# Side-chain variants of a nanobody designed against a bacterial DUF4286 protein

The starting design is a 119-residue nanobody that sits against a largely helical surface of a bacterial DUF4286 domain-containing protein, using all three CDR loops and part of its framework.

Target sequence: MSASFRRFEILLPRQFNDGQPVPDEMIADTLLVLRQRFGAVSSETQIIRGLWQHEGEVHRDDLVRVFVDVPDLPEHREFFQQFKESLKAKFQQIDIWMTTYPIEIL

Starting binder sequence: QLQLVESGGGLVQPGGSLRLSCEASGFTSGISYMGWYRQAPGKQRELVAFILKSGRTGYADSVKGRFTISRDNAKNTVYLQMNSLRPEDTAIYYCAADATEDDLPYYYWGKGTPVTVSS

Predicted starting complex, target first:
């Protein structure tokens, strides 16, 4: 069994697709779920520009990047798979950018 | 057993009103988010309104001023008062709730209650 850790990252929009702001409470609640489940969570705001301006899609200026570093266990992957579906519905997104990769904590 | 049960749907004429209810049962954690979604034939499911634990609400532009969401925490029930109904409001209306049970985050859906607005 590997003793390695994985990082799970989520990009959350700060606006709904119609441009209305996502209430700060929804972002905070997402962080709280992760902190309660894993004991820690990290977040930062990112600005992503110019990627969708030509096809009638909403241009997004900022996202909240949320991540946790956890032991590489199947139950954590299951957790994030379920969490992704909840976030898609709550944030009104067809998809939520969620990635994972192995990490080494020194 | 965790479940959401919607009621109050039906057939109504344009300009009429309906009040939907959604009773949540079996939840041991506080519910932080409850919402109403709808899905018309051939369309994607869309959010109609939500209400947060704080009481803060949000609405789709298409229903602002006509629909009001509220919750009764003592009954674990959320309501959607729908006024000035239009044919385009015809859809199956679903209740949803976000809760963490046994350390897993689940998004729970009701079975839906149909609403038809037709003359």
């Amino acid at each position: 069994m590997s003793a390695s850790f994985r990082r799970f990252e989520i990009l959350l929009p700060r606006q709904f697709n119609d441009g209305q702001p996502v209430p700060d409470e929804m972002i905070a609640d997402t962080l709280l779920v992760l902190r309660q489940r894993f004991g820690a969570v990290s977040s930062e705001t990112q600005i992503i520009r110019g990627l969708w301006q030509h096809e009638g899609e909403v241009h997004r200026d900022d996202l909240v990047r949320v991540f946790v570093d956890v032991p590489d266990l199947p139950e954590h992957r299951e957790f994030f798979q379920q969490f992704k579906e909840s976030l898609k519905a709550k944030f009104q997104q067809i998809d939520i950018w969620m990635t994972t990769y192995p990490i080494e904590i020194l | 057993q965790l479940q959401l049960v919607e009621s109050g749907g039906g057939l109504v004429q344009p300009g009429g009103s309906l009040r939907l209810s959604c009773e949540a049962s079996g939840f041991t954690s506080g519910i932080s988010y409850m919402g109403w979604y709808r899905q018309a034939p051939g369309k994607q499911r869309e959010l109609v309104a939500f209400i947060l634990k704080s009481g803060r609400t949000g609405y789709a532009d298409s229903v602002k001023g006509r629909f009001t969401i509220s919750r009764d925490n003592a009954k674990n029930t959320v309501y959607l008062q729908m006024n000035s109904l239009r044919p385009e409001d015809t859809a199956i209306y679903y209740c949803a709730a976000d809760a963490t049970e046994d350390d897993l985050p689940y998004y729970y859906w009701g079975k839906g209650t149909p609403v038809t607005v037709s003359s």

Numbering is sequential along each chain, not by an antibody scheme. All structures and binding effects here are computed predictions, not laboratory observations.

In CDR3, binder residues Leu104 to Tyr107 follow the target helix from Phe79 to Lys90, and binder Asp98 forms a salt bridge with that lysine. CDR2 covers target Pro23, Glu25 and Met26, while Tyr33 of CDR1 touches target Met26 and Lys90. The framework reaches target loop residues including Gln20 and Gln92. Each variant is compared with its parent, the best design so far.

## 1. Y107V

Binder Tyr107 lies against target Ser86, Ala89 and Lys90. With valine here, the variant ranks better and becomes the parent. Val107 keeps only the Ser86 contact, and binder Tyr106 leaves target Gln82. Since contacts are lost, the advantage may come from a compact side chain fitting more easily against the helix.

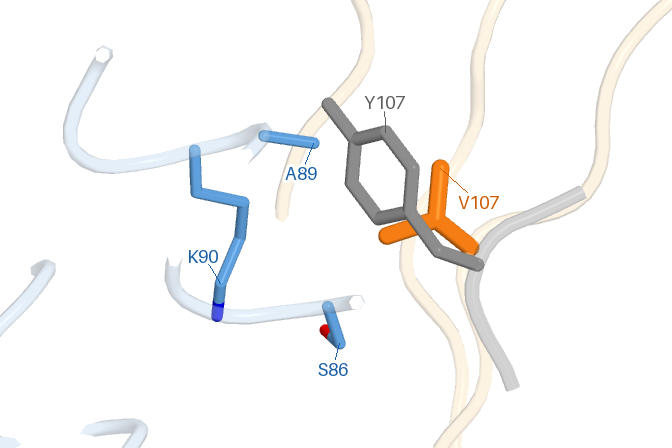
Y107V beside target Ser86, Ala89 and Lys90, with the old side chain gray, the new one orange and target residues blue. The close-ups each come from a single predicted structure, whose polar contacts are dashed; the description keeps to bonds found in a majority of the models.

## 2. Y33F/L52N

In the parent, Tyr33 touches target Lys90, and Leu52 touches target Pro23, Glu25 and Met26. The pair is predicted to be advantageous and is carried forward. Phe33 meets target Met26 and Lys90, and Asn52 hydrogen-bonds to target Asp29. The pose shifts, moving binder Tyr37's hydrogen bond from the backbone of target Ala89 to that of Lys90. Giving Asp29 a polar partner plausibly helps, but the mutations' effects are not separated.

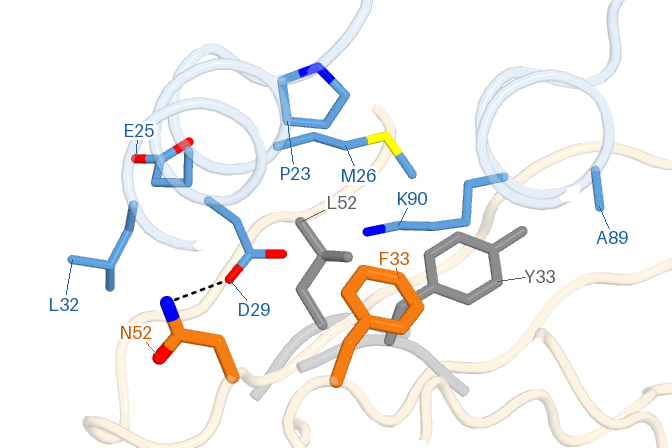
Y33F/L52N among target residues including Glu25, Met26, Asp29 and Lys90.

## 3. V107N

Binder Val107 now rests on target Ser86, Ala89 and Lys90. The asparagine variant ranks far worse. It cannot be placed reliably on the target, possibly because a polar amide is costly to bury where valine sits.

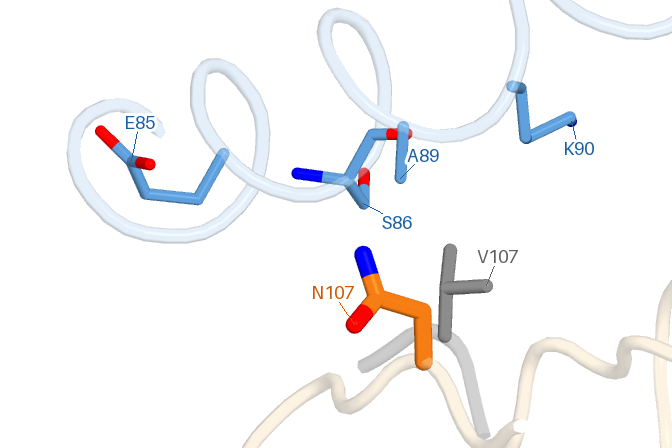
V107N overlaid on the parent's pose, near target Glu85, Ser86, Ala89 and Lys90.

## 4. L104N

Leu104 of CDR3 contacts target Glu78, Phe79 and Gln82. Replacing it with asparagine is predicted to be severely damaging. No dependable pose emerges, and the likely cost is the loss of hydrophobic packing against the Phe79 ring.

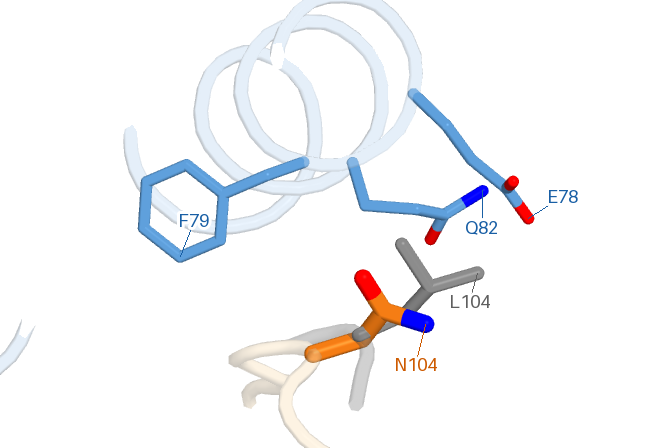
L104N with target Glu78, Phe79 and Gln82.

## 5. F33Y/Y106F

Binder Phe33, against target Met26 and Lys90, gains a hydroxyl, while binder Tyr106, against target Gln82, loses one. The variant ranks worse. Both rings keep their partners, but binder Tyr37, Asp98 and Val107 stop packing against Lys90. Looser enclosure of that lysine may be responsible, through either mutation.

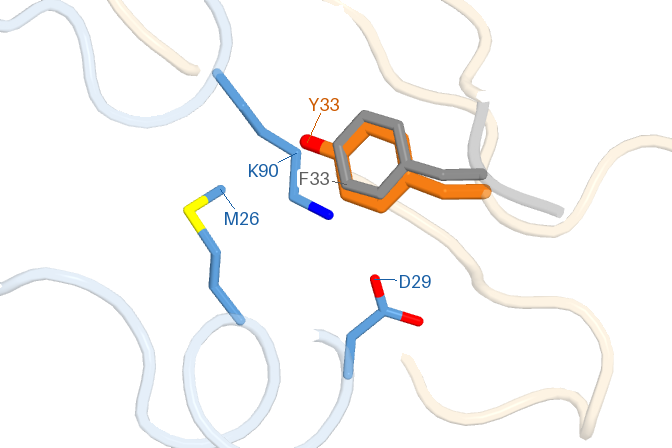
F33Y with target Met26, Asp29 and Lys90.

## 6. R56K/V107N

Binder Arg56 only grazes target Glu25 and Ala28, whereas Val107 sits on target Ser86, Ala89 and Lys90. This combination ranks far below the parent. Lys56 brushes Glu25, and Asn107 hydrogen-bonds to Ser86 but leaves Ala89 and Lys90. Given variant 3, V107N could account for the drop, with a hydrogen bond apparently a poor substitute for nonpolar packing.

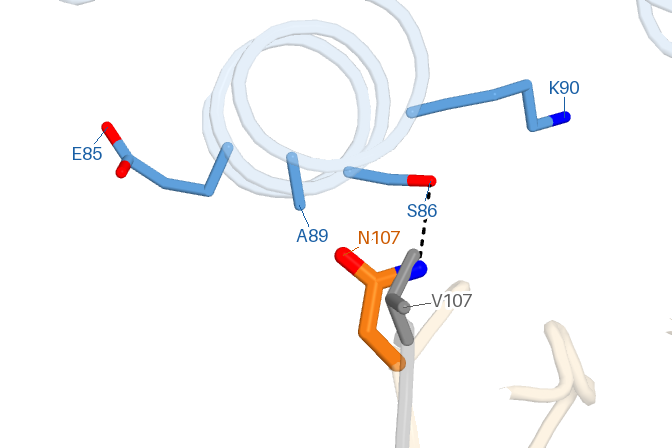
V107N with target Glu85, Ser86, Ala89 and Lys90.

## 7. V107L

Leucine adds a carbon to binder Val107, which faces target Ser86, Ala89 and Lys90. The mutation is predicted to be highly damaging, and the pose becomes uncertain. Hydrophobicity alone seems insufficient here, and valine's short shape, branched close to the backbone, probably matters too.

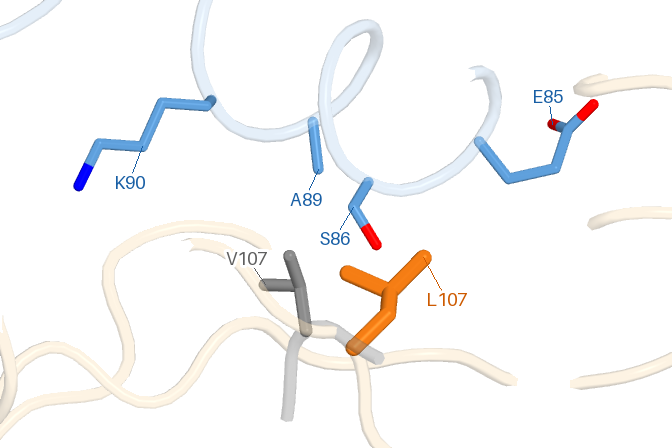
V107L with target Glu85, Ser86, Ala89 and Lys90.

## 8. F33Y/L104N

These mutations replace binder Phe33, on target Met26 and Lys90, and binder Leu104, on target Glu78, Phe79 and Gln82. Together they rank far worse. Tyr33 retains only Lys90, Asn104 finds no lasting partner, and binder Pro105 loses its backbone hydrogen bond to Gln82. As in variant 4, removing the leucine probably loosens CDR3.

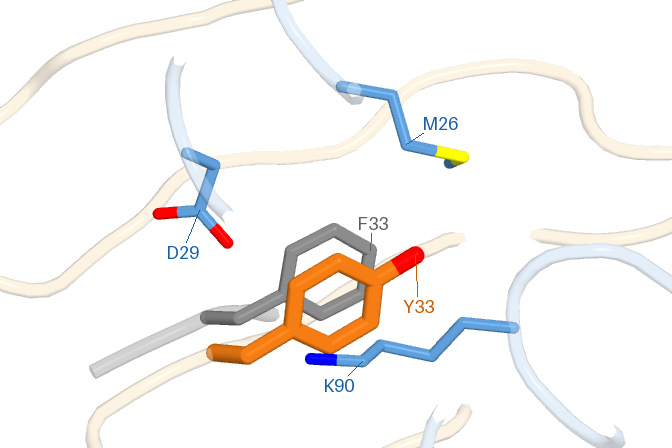
F33Y near target Met26, Asp29 and Lys90.

## 9. D98L/Y106K

Binder Asp98 forms a salt bridge with target Lys90 but lies near the like-charged target Asp29, and binder Tyr106 touches target Gln82. The double mutation is predicted to be strongly damaging and yields no trustworthy pose. Leucine cannot keep the salt bridge, although exchanging the ring at 106 for a charge may also contribute.

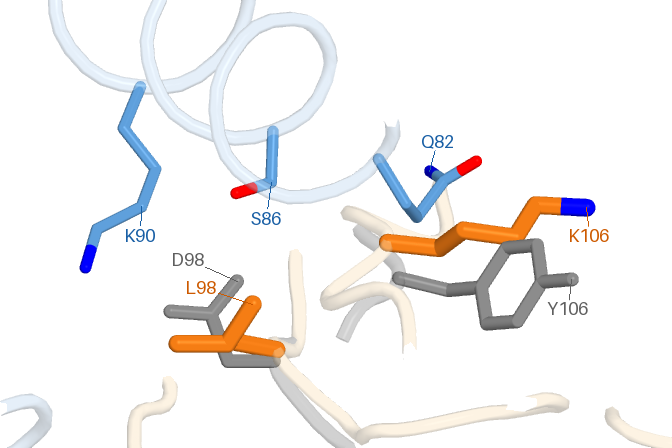
D98L/Y106K overlaid on the parent's pose, near target Gln82, Ser86 and Lys90.

## 10. Y59W

Tyr59 of CDR2 makes only glancing contact with target Pro23. Tryptophan at this position ranks far worse. Trp59 has no consistent target contact, and binder Tyr37 no longer packs against target Lys90. These small changes do not explain so large a drop.

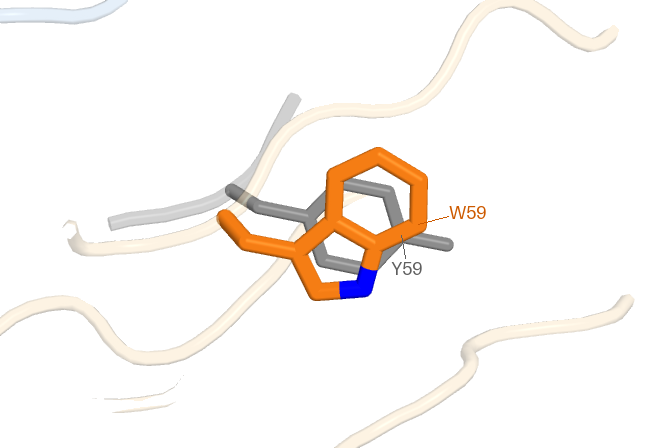
Y59W, with no target residue near enough to draw.

## 11. F33Y/R56D

Binder Phe33 contacts target Met26 and Lys90, while binder Arg56 skims target Glu25 and Ala28. Changing both is predicted to be very damaging, and the binder's placement is unresolved. Asp56 would bring negative charge toward the acidic target Glu25 and Asp29, so repulsion is plausible, though R56D is not tested alone.

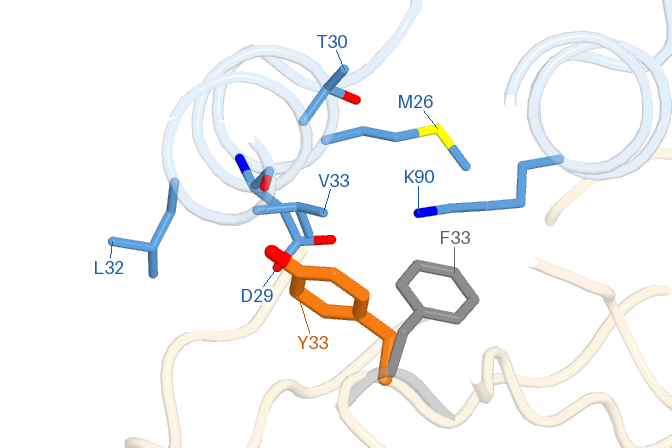
F33Y overlaid on the parent's pose, near target residues including Met26, Asp29 and Lys90.

## 12. L104K/V107Q

Binder Leu104 covers target Glu78, Phe79 and Gln82, and binder Val107 covers target Ser86, Ala89 and Lys90. With lysine and glutamine in their places, the design ranks far worse. No convincing complex results, consistent with this helix favoring nonpolar partners at both positions.

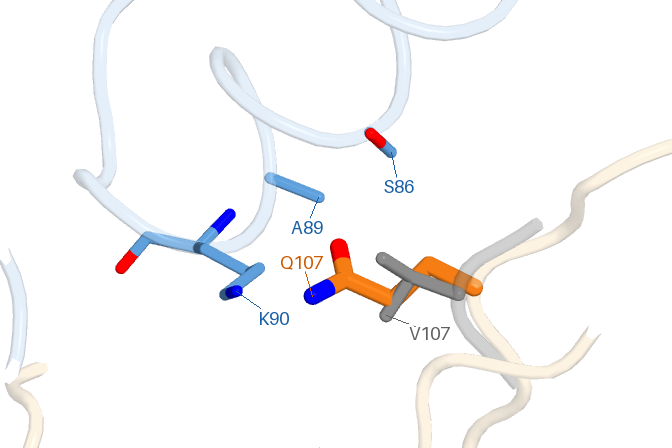
V107Q overlaid on the parent's pose, near target Ser86, Ala89 and Lys90.

## 13. D98E

Binder Asp98, paired with target Lys90 and close to target Asp29, is lengthened by one methylene. The variant ranks far better and becomes the parent. Glu98 keeps the salt bridge, hydrogen-bonds to target Ser86 and no longer sits close to Asp29. Elsewhere, binder Glu46 gains a hydrogen bond to target Gln20, and binder Val107 leaves Lys90. The extra reach probably lets the carboxylate engage the lysine with less repulsion.

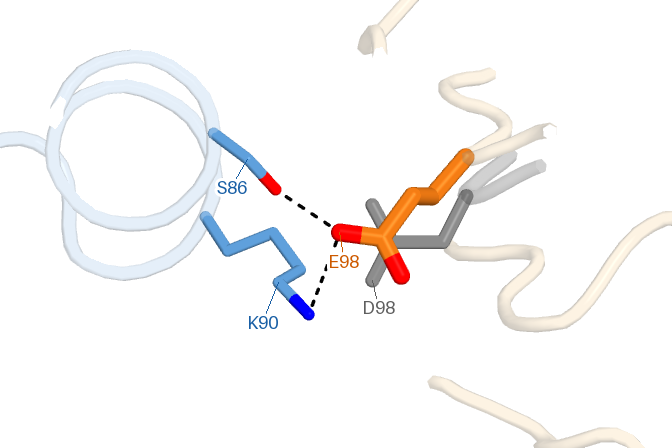
D98E with target Ser86 and Lys90.

## 14. F33Y

Binder Phe33, still against target Met26 and Lys90, now becomes tyrosine on its own. The mutation is predicted to be tolerated, ranking about level, and the parent stays. Tyr33 keeps Lys90 but loses Met26. This suggests that the accompanying mutations drive the declines in variants 5, 8 and 11, although those have a different parent.

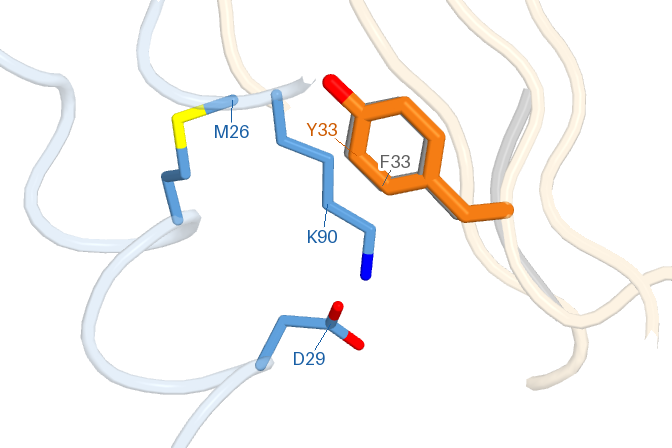
F33Y beside target Met26, Asp29 and Lys90.

## 15. F50N/P105I

Binder Phe50 lies on target Glu25 and Met26. Binder Pro105 nestles against target Phe79, Gln82 and Phe83, with a backbone hydrogen bond to Gln82. The variant replacing both ranks far worse and has no well-defined pose. Loss of aromatic packing, of proline's rigidity, or of both could be the cause.

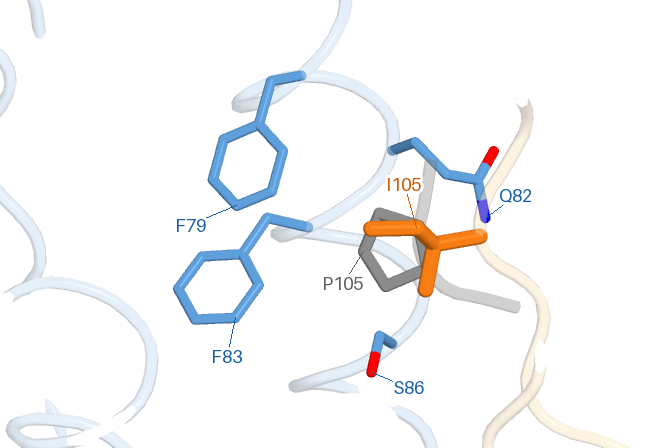
P105I overlaid on the parent's pose, near target Phe79, Gln82, Phe83 and Ser86.

## 16. F50Y

A hydroxyl is added to binder Phe50, whose ring contacts target Glu25 and Met26. The result ranks worse than the parent. Tyr50 keeps that packing and hydrogen-bonds to both residues' backbones and to target Asp29, which also gains a salt bridge with binder Arg56. The added contacts do not explain the decline, though stripping water from the hydroxyl may cost more than they return.

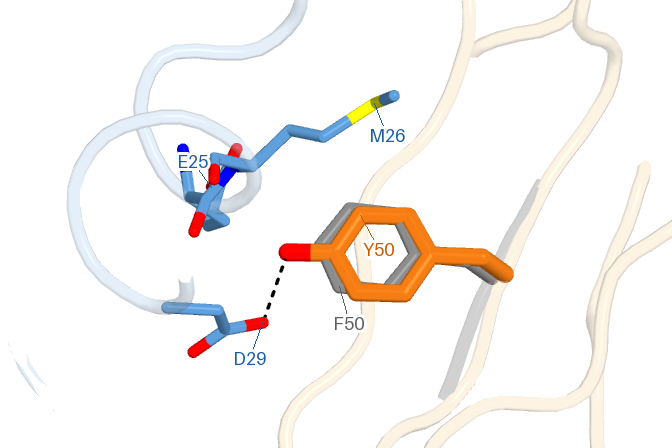
F50Y with target Glu25, Met26 and Asp29.

## The final design and what the target favors

The best design is variant 13, which carries Y33F/L52N/D98E/Y107V. It ranks far better than the start, and its interface is predicted with confidence.

Final binder sequence: QLQLVESGGGLVQPGGSLRLSCEASGFTSGISFMGWYRQAPGKQRELVAFINKSGRTGYADSVKGRFTISRDNAKNTVYLQMNSLRPEDTAIYYCAAEATEDDLPYVYWGKGTPVTVSS

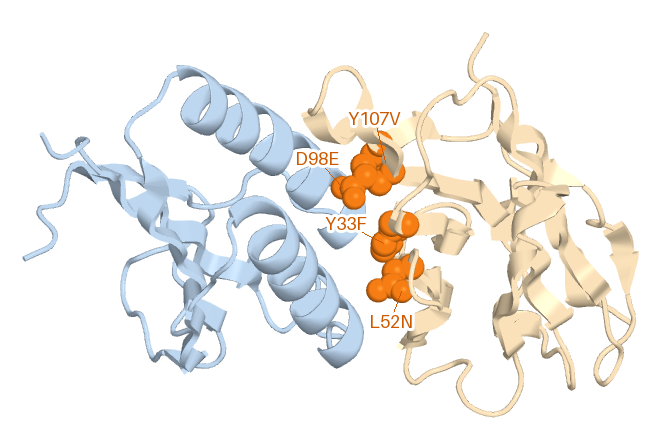
The final complex, with the target pale blue, the binder pale orange and side chains that differ from the start as orange spheres.

The predictions favor a binder that lays nonpolar CDR3 side chains along the target helix from Glu78 to Lys90. Leucine suits position 104, against target Phe79, and compact valine suits 107, against target Ser86 and Ala89. Binder Pro105 also packs there, though its contribution is not isolated. At binder position 98, glutamate is strongly preferred to aspartate as the partner of target Lys90.

Around target Met26, the predictions favor phenylalanine at binder position 50 and accept phenylalanine or tyrosine at 33. Binder Asn52, introduced only alongside Phe33, offers target Asp29 a neutral hydrogen-bond donor.

The predictions disfavor polar residues at binder positions 104 and 107, leucine or tyrosine at 107, tryptophan at 59 and probably an acid at 56. Extra hydrogen bonds alone, as with binder Tyr50, do not ensure a better rank.